# Sequence changes in a minibinder against a bacterial TfoX/Sxy family protein

Target, a TfoX/Sxy family protein: MPYNEALAEKVRRALAGTEGLTEKKMFGGVAFLVDGAMCVGVDKDDLIVRCAKEETDALLAQEGVREFDLYGGRPMKGWLLLGPEATGTAAGFTAWIDFARGQALRPQKSAGRRPKTP

Starting binder: MSLEELMDLIIDSLEAENIKKAKKYFKEFKEEFKDYDPEYGKVLIKAFEEAVKAVDDDDDDDDDDDDELFVFIMMMRYMFRLLKKILKKKKKQ

The predicted pose of the binder on its target:
């Protein structure tokens, strides 16, 4: 299976009611966005979230938080992978979803955010 | 420029949040790969074009910069995994 459908459904339920929420299905993954800003990605059994670049190292010290990379072991600052050890408890999962929602609503420090216009 | 060098430049560009430069190097990567693998290149180019279309399908929607960056990053992760599979498949039978 390209991504954990039960995990994606948990994310969808946790974000339900968030204004401006959209989903984009991709090959092997799904992205949840708030007003066009990145909120949570789902890839296999992992969640992908953004953080402030300067917070990356501190957050990586938490259980189940791993480096996000595209190729060759080159991690990208400001991006995290959250494995089952981080999201497998209700408290951990809820905390990370709340964190991700907060990142998507923050002004332009770690990610561009603009309201959609017709 | 080699495929590996172009991949590194794409990653550098995305880390700097420079989507324009990342898209430019990706187009060069696509052209280089067409010449590299004529038989599997058709399938990979089609997948690239669909992924690029998802990123470029905002001609009237330039206020979704973060959306474009995130989608492009996910697309590149998929493309690099696919490239590894294609190169492994092309090795000897």
């Amino acid at each position: 299976m390209p991504y954990n459908e039960a995990l994606a459904e948990k994310v969808r339920r946790a974000l339900a009611g968030t204004e401006g929420l959209t989903e984009k299905k991709m090959f092997g993954g799904v992205a949840f966005l708030v007003d066009g800003a990145m909120c949570v990605g789902v890839d296999k059994d992992d969640l992908i979230v953004r953080c402030a670049k300067e917070e990356t190292d501190a957050l990586l010290a938490q259980e189940g938080v791993r480096e996000f990379d595209l190729y060759g072991g080159r991690p990208m600052k400001g991006w995290l992978l959250l494995g089952p050890e981080a999201t497998g408890t209700a408290a951990g999962f809820t905390a990370w979803i709340d964190f991700a929602r907060g990142q998507a609503l923050r002004p332009q420090k770690s990610a561009g955010r603009r309201p959609k216009t017709p | 420029m080699s495929l590996e060098e172009l991949m590194d430049l794409i990653i550098d560009s995305l880390e700097a949040e420079n989507i324009k430069k990342a898209k430019k190097y990706f187009k060069e990567f696509k052209e280089e790969f067409k010449d590299y693998d004529p038989e599997y290149g058709k399938v990979l180019i089609k997948a690239f074009e669909e992924a690029v279309k998802a990123v470029d399908d905002d001609d009237d929607d330039d206020d979704d910069d973060d959306d474009e960056l995130f989608v492009f990053i996910m697309m590149m992760r998929y493309m690099f995994r696919l490239l590894k599979k294609i190169l492994k498949k092309k090795k000897k039978q």

All structures and mutational effects described here were inferred from computational predictions, and none was measured.

1. The binder mutations E15D, D61F, D63A and D64W left predicted binding essentially unchanged, and the starting design remained the template. In helix 1, the shorter D15 lost the salt bridge that E15 had made with target R74. The three loop positions made no stable contact before or after, so their new hydrophobic side chains found no partner.

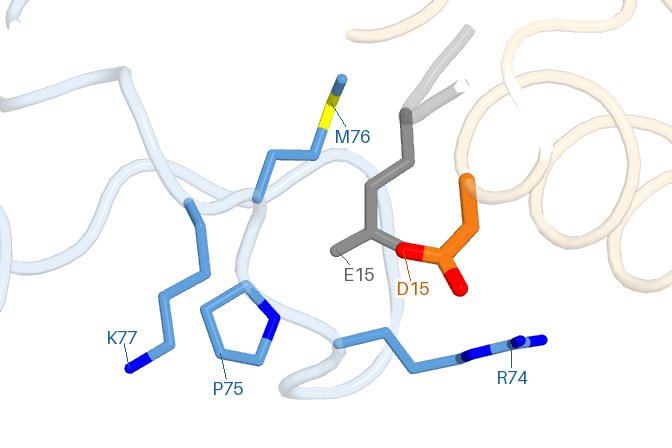
E15D is shown near target R74, P75, M76 and K77, with the old side chain gray, the new one orange and target residues blue. Each close-up shows one of several predicted models, with close polar atoms joined by dashes; the discussion ignores those that don't recur across predictions.

2. With D12L, E17M, D65T and R77K, the binder was predicted to bind far worse, and the mutations were dropped. No reliable binding mode emerged. In the template, binder D12, E17 and R77 formed salt bridges with target R74, R50 and D43, respectively. Leucine and methionine cannot pair charges, and lysine may not reproduce arginine's additional contacts with target F68 and the D69 backbone. Any of these could have contributed.

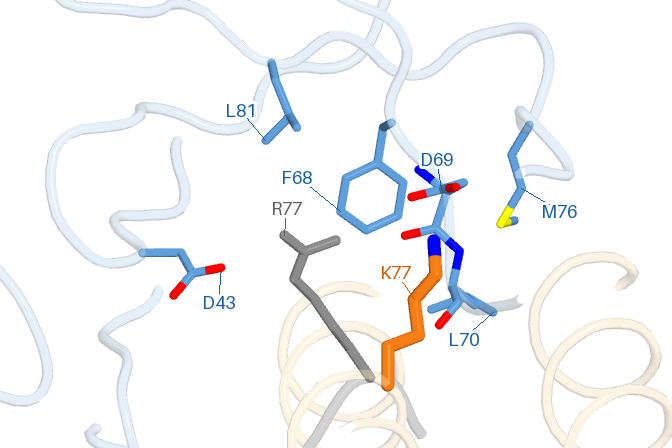
R77K is shown near target D43, F68 and D69, with the variant laid onto the template's pose.

3. L14Q, E17R, I73P and R77A reduced predicted binding and were not kept. The binder's placement was uncertain, so only the old contacts offer clues. Binder I73 had rested against target F68, M76 and W79, and proline there would probably distort helix 4. R77A removed the partner of target D43, while E17R put a positive charge where target R50 had met a negative one.

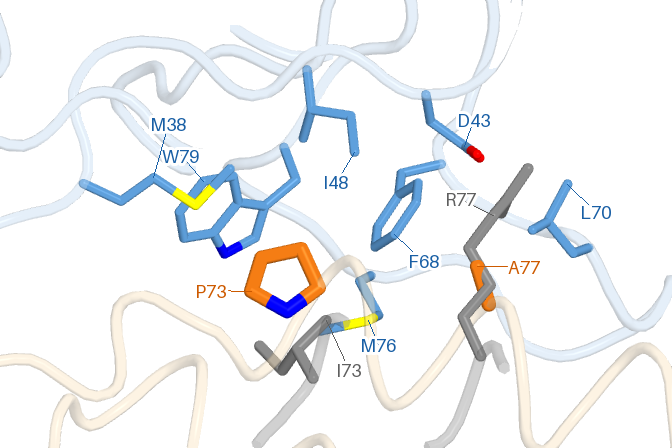
I73P and R77A are shown with target D43, F68, M76 and W79.

4. I11V with D67L improved predicted binding, giving a new template. In helix 1, V11 kept the contacts of isoleucine with target L70 and R74 and added Y71. In helix 4, L67 gave up a salt bridge to target K24 and a backbone hydrogen bond to G36, instead lying against K24 and L33. Nonpolar packing may suit this strand surface better than charge pairing, although neither mutation was tested alone.

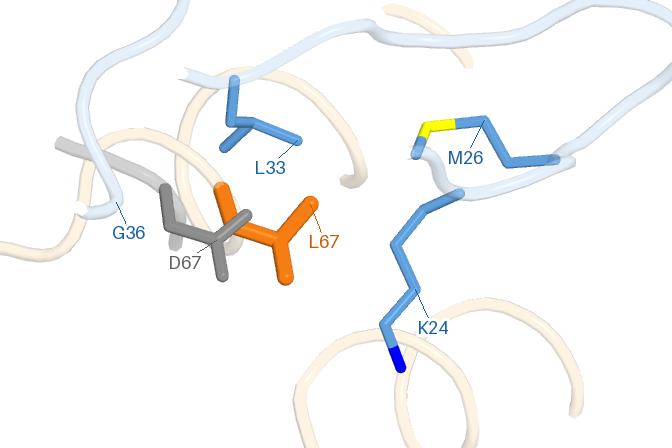
D67L is shown beside target K24, M26, L33 and G36.

5. The variant carrying E15D and L69K was predicted to bind worse and was set aside. Binder D15 kept a backbone hydrogen bond to target K53 but lost the glutamate's contacts with M76 and the K77 backbone. Binder L69 had grazed target R50 and W79, whereas K69 made no lasting contact. Since E15D had been tolerated in trial 1, a positive charge near target R50 was a plausible cause.

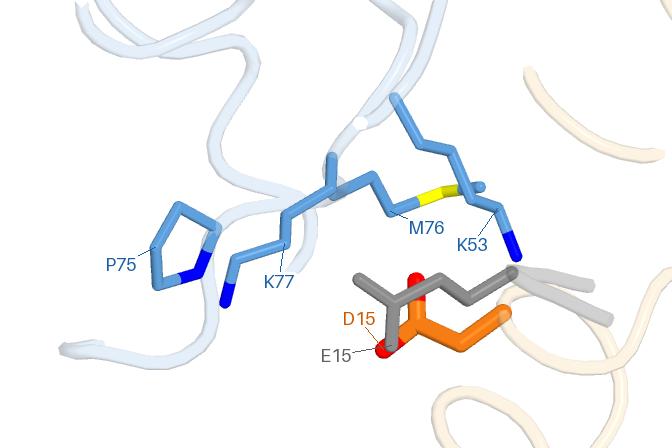
E15D is shown with target K53, P75, M76 and K77.

6. Predicted binding fell sharply with E17R, F70E, M74A and M75W, and the template stood. No dependable pose was obtained. Binder F70 had occupied a hydrophobic patch formed by target M26, A31, M38, G41, I48 and W79, where burying a glutamate would be costly. Alanine also removed most of binder M74, which had touched target M26, D43 and I48, and tryptophan added bulk beside target F27.

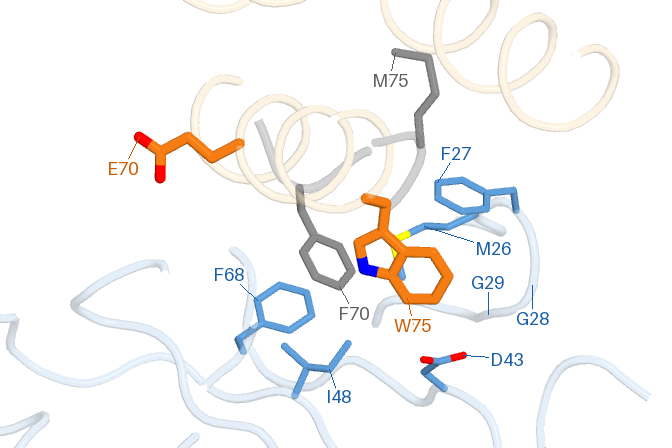
M75W and F70E are shown near target M26, F27, I48 and F68.

7. E15V, A51Y, L69E and F80A made no appreciable difference to predicted binding and were not adopted. Binder E69 gained a salt bridge to target R50 and a hydrogen bond to W79, and Y51 maintained contact with target F27. However, V15 lost the glutamate's hydrogen bonds, A80 no longer reached target L70 and Y71, and binder E17 parted from R50. Gains and losses may have cancelled.

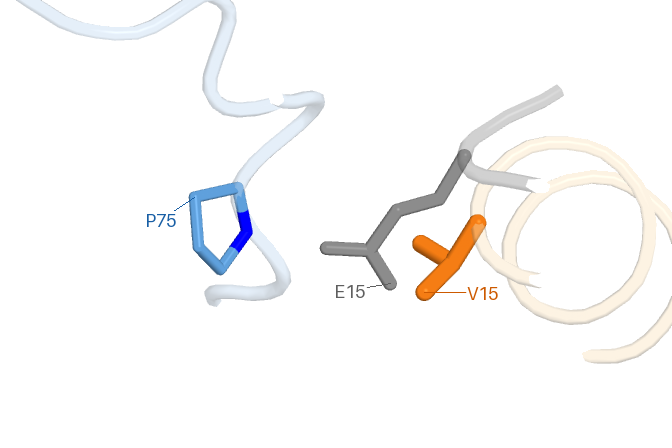
E15V is shown near target P75, with the old binder laid onto the new pose.

8. After D8S and D63L, the binder was predicted to bind far better, and it became the template. The local contacts did not explain so large a gain: S8 lost the salt bridge to target R74, and L63 only brushed target G112 and R113. Elsewhere, binder E15 paired with R74, and binder E50 hydrogen-bonded to the backbone of target F27, suggesting a broader adjustment of the interface.

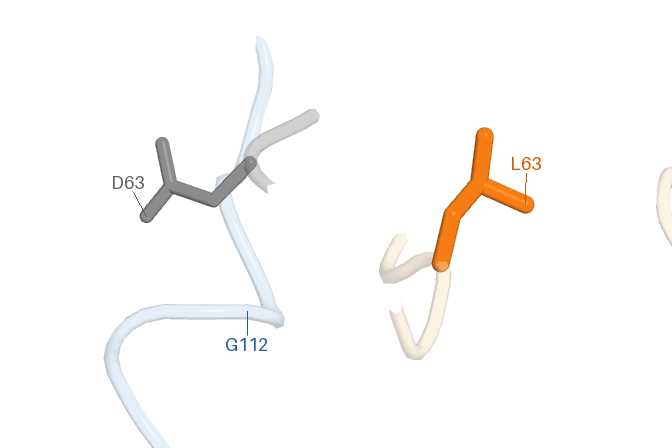
D63L is shown near target G112, with the old binder laid onto the new pose.

9. A47E, A51M, I73M and L87M lowered predicted binding, so none was retained. Binder M73 added target L70 to its neighbours, and M51 reached target M26 as well as F27, while E47 and M87 made no stable contact. Binder E50 lost its hold on target F27, and binder D57 its salt bridge to target K24. The changes at 47 and 51 may have disturbed the seating of helix 3.

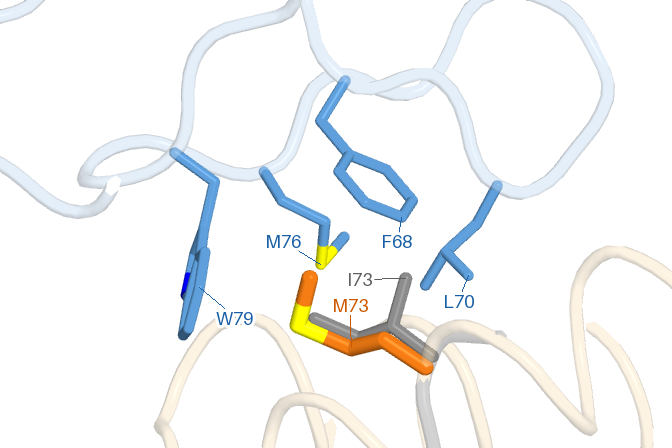
I73M is shown among target F68, L70, M76 and W79.

10. D64F and D65S greatly reduced predicted binding and were discarded. In this template, the binder's loop residue D64 touched target A37, hydrogen-bonded to the M38 backbone and formed a salt bridge with K109. Neither new residue engaged the target. An aromatic residue at 64 had been tolerated in trial 1, when the aspartate had no partners, so its importance probably depended on the loop's position.

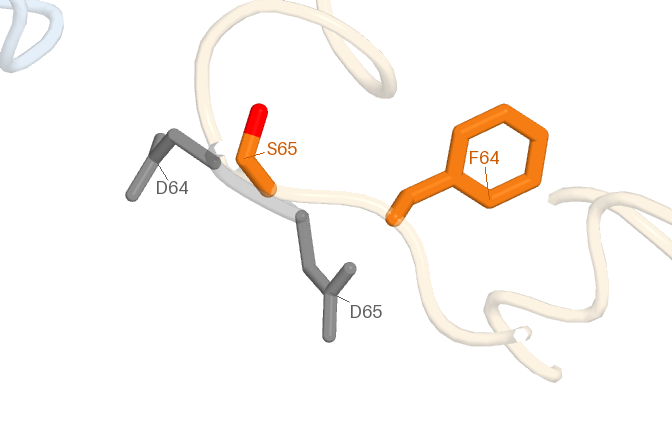
D64F and D65S are shown with the old binder laid onto the new pose and no target residue close enough to draw.

11. The combination of A47L and L67E was predicted to bind much worse, leaving the template in place. Binder L47 packed against target F27, but E67 kept only L33 of the leucine's target neighbours, losing K24 and M38. It gained a backbone hydrogen bond to target G36, as the original aspartate had made, and the whole binder shifted. Together with trial 4, this suggested a preference for a hydrophobic residue at 67.

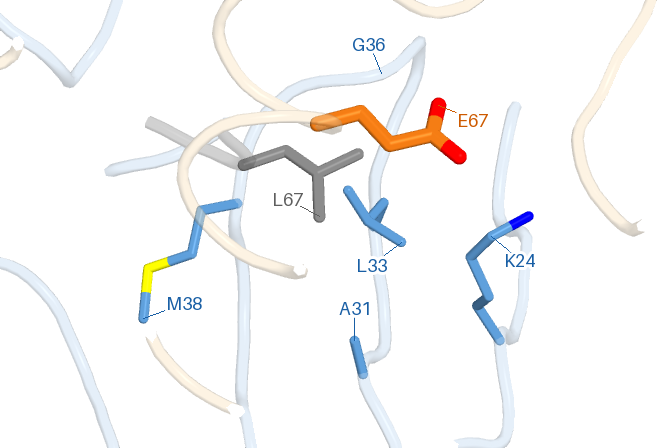
L67E is shown with target K24, L33, G36 and M38.

12. Predicted binding declined with V11L, A16V, A47P and A51I, which were not carried forward. Binder L11 added contact with target Y71, while V16 lost a marginal one with K53. In helix 3, P47 touched target F27, but I51 and E50 no longer did. Proline and a β-branched residue both suit a helix less well than alanine and may have unsettled this segment.

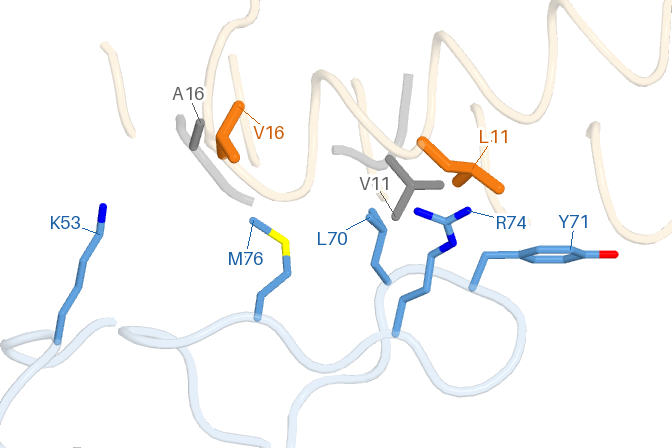
V11L and A16V are shown near target K53, L70, Y71 and R74.

13. S8D, E15Q, A16E and I73M yielded a binder predicted to bind better, which replaced the template. The restored D8 paired with target R74 and hydrogen-bonded to Y71. Binder Q15 exchanged the glutamate's contacts for a hydrogen bond to the target P75 backbone, and E16 had no stable partner. The flexible M73 again reached target L70, as did binder L14. Closer packing on this target loop may have helped, although I73M had also appeared in trial 9, so its own contribution remained unresolved.

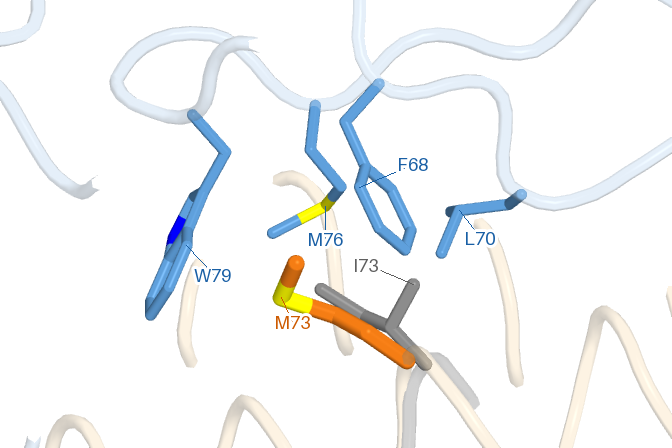
I73M is shown against target F68, L70, M76 and W79.

14. With E17R, A51Q, L69V and F80L, predicted binding was much reduced, and the template was retained. Binder E17 had formed salt bridges with target R50 and K53, whereas R17 placed a like charge beside R50, probably causing repulsion. The smaller V69 kept target W79 but lost M76. Binder Q51 touched target M26 and F27, and L80 preserved contact with Y71.

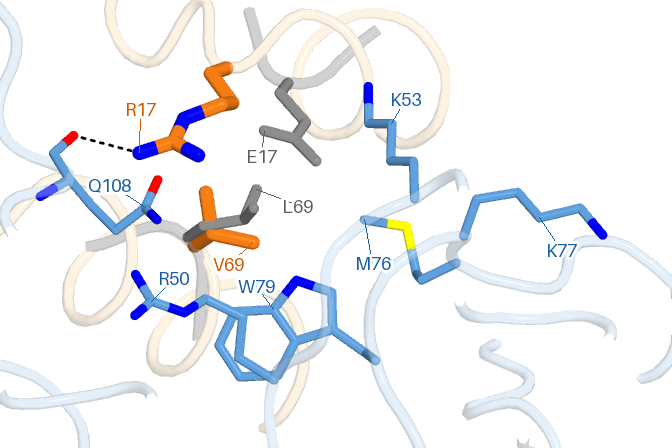
E17R and L69V are shown with target R50, K53, M76 and W79.

15. A51M with V71T was predicted to bind worse and was not taken further. Binder M51 still met target F27, and T71 touched both M26 and F27, though it brought a hydroxyl to a nonpolar surface. Binder F48 lost contact with target F27, and binder V55 with target K24, suggesting that helix 3 had been displaced.

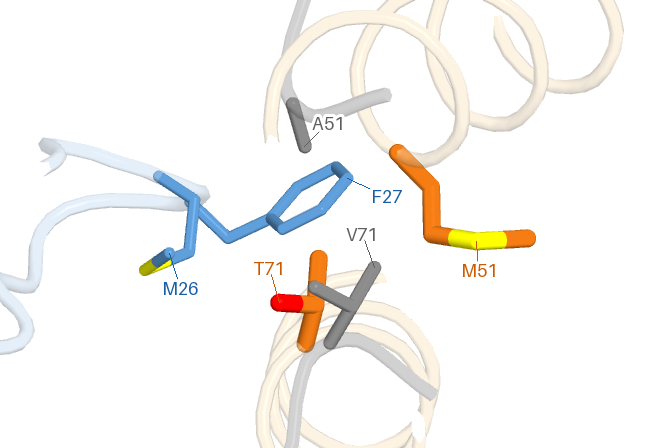
V71T and A51M are shown beside target M26 and F27.

16. E4M and A51M reduced predicted binding, and the template was kept. Binder position 4 made no stable contact in either form, making A51M the likelier cause. M51 touched target F27, but binder A47 and F48 lost that residue, and V55 again left target K24. Methionine appeared to fit poorly here, although size alone could not explain this, since tyrosine had been tolerated among the mutations of trial 7.

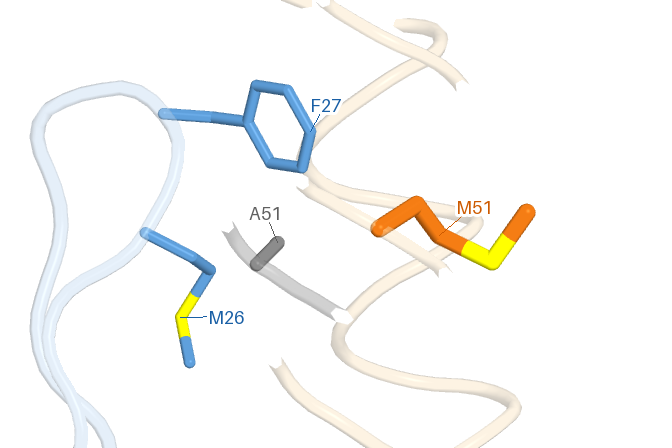
A51M is shown with target M26 and F27.

The best design was that of trial 13, which was predicted to bind far better than the starting binder, with a confidently modelled interface. It carried I11V, E15Q, A16E, D63L, D67L and I73M, with D8 restored.

Final binder: MSLEELMDLIVDSLQEENIKKAKKYFKEFKEEFKDYDPEYGKVLIKAFEEAVKAVDDDDDDDLDDDLELFVFMMMMRYMFRLLKKILKKKKKQ

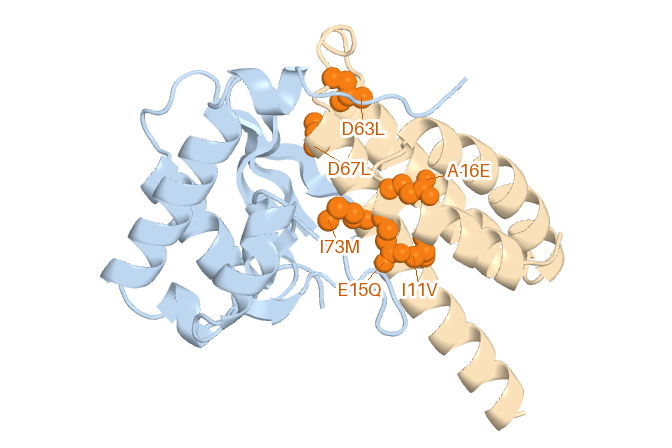
The final complex is shown with the target pale blue, the binder pale orange and side chains that differ from the start as orange spheres.

For this target, the predictions favored a hydrophobic face on binder helix 4. F70 filled the patch around target M26, M38, I48 and W79, L67 covered L33 and M38, and M73 met F68, L70, M76 and W79. Binder M74, M75 and Y78 lay against target F27, as did helix 3, where alanine at 47 and 51 was never improved upon. Nonpolar M7, V11 and L14 in helix 1 covered the target's L70–Y71 loop.

Around this core, the predictions favored complementary polar groups: binder E17 facing target R50 and K53, R77 facing D43, and D64 hydrogen-bonding to the M38 backbone. Since most mutations were tested in groups, the cautions are inferences. They are to avoid positive charge at binder positions 17 and 69, acidic residues at 67 and 70, methionine at 51, proline within the contacting helices, and the loss of R77 or of an engaged D64.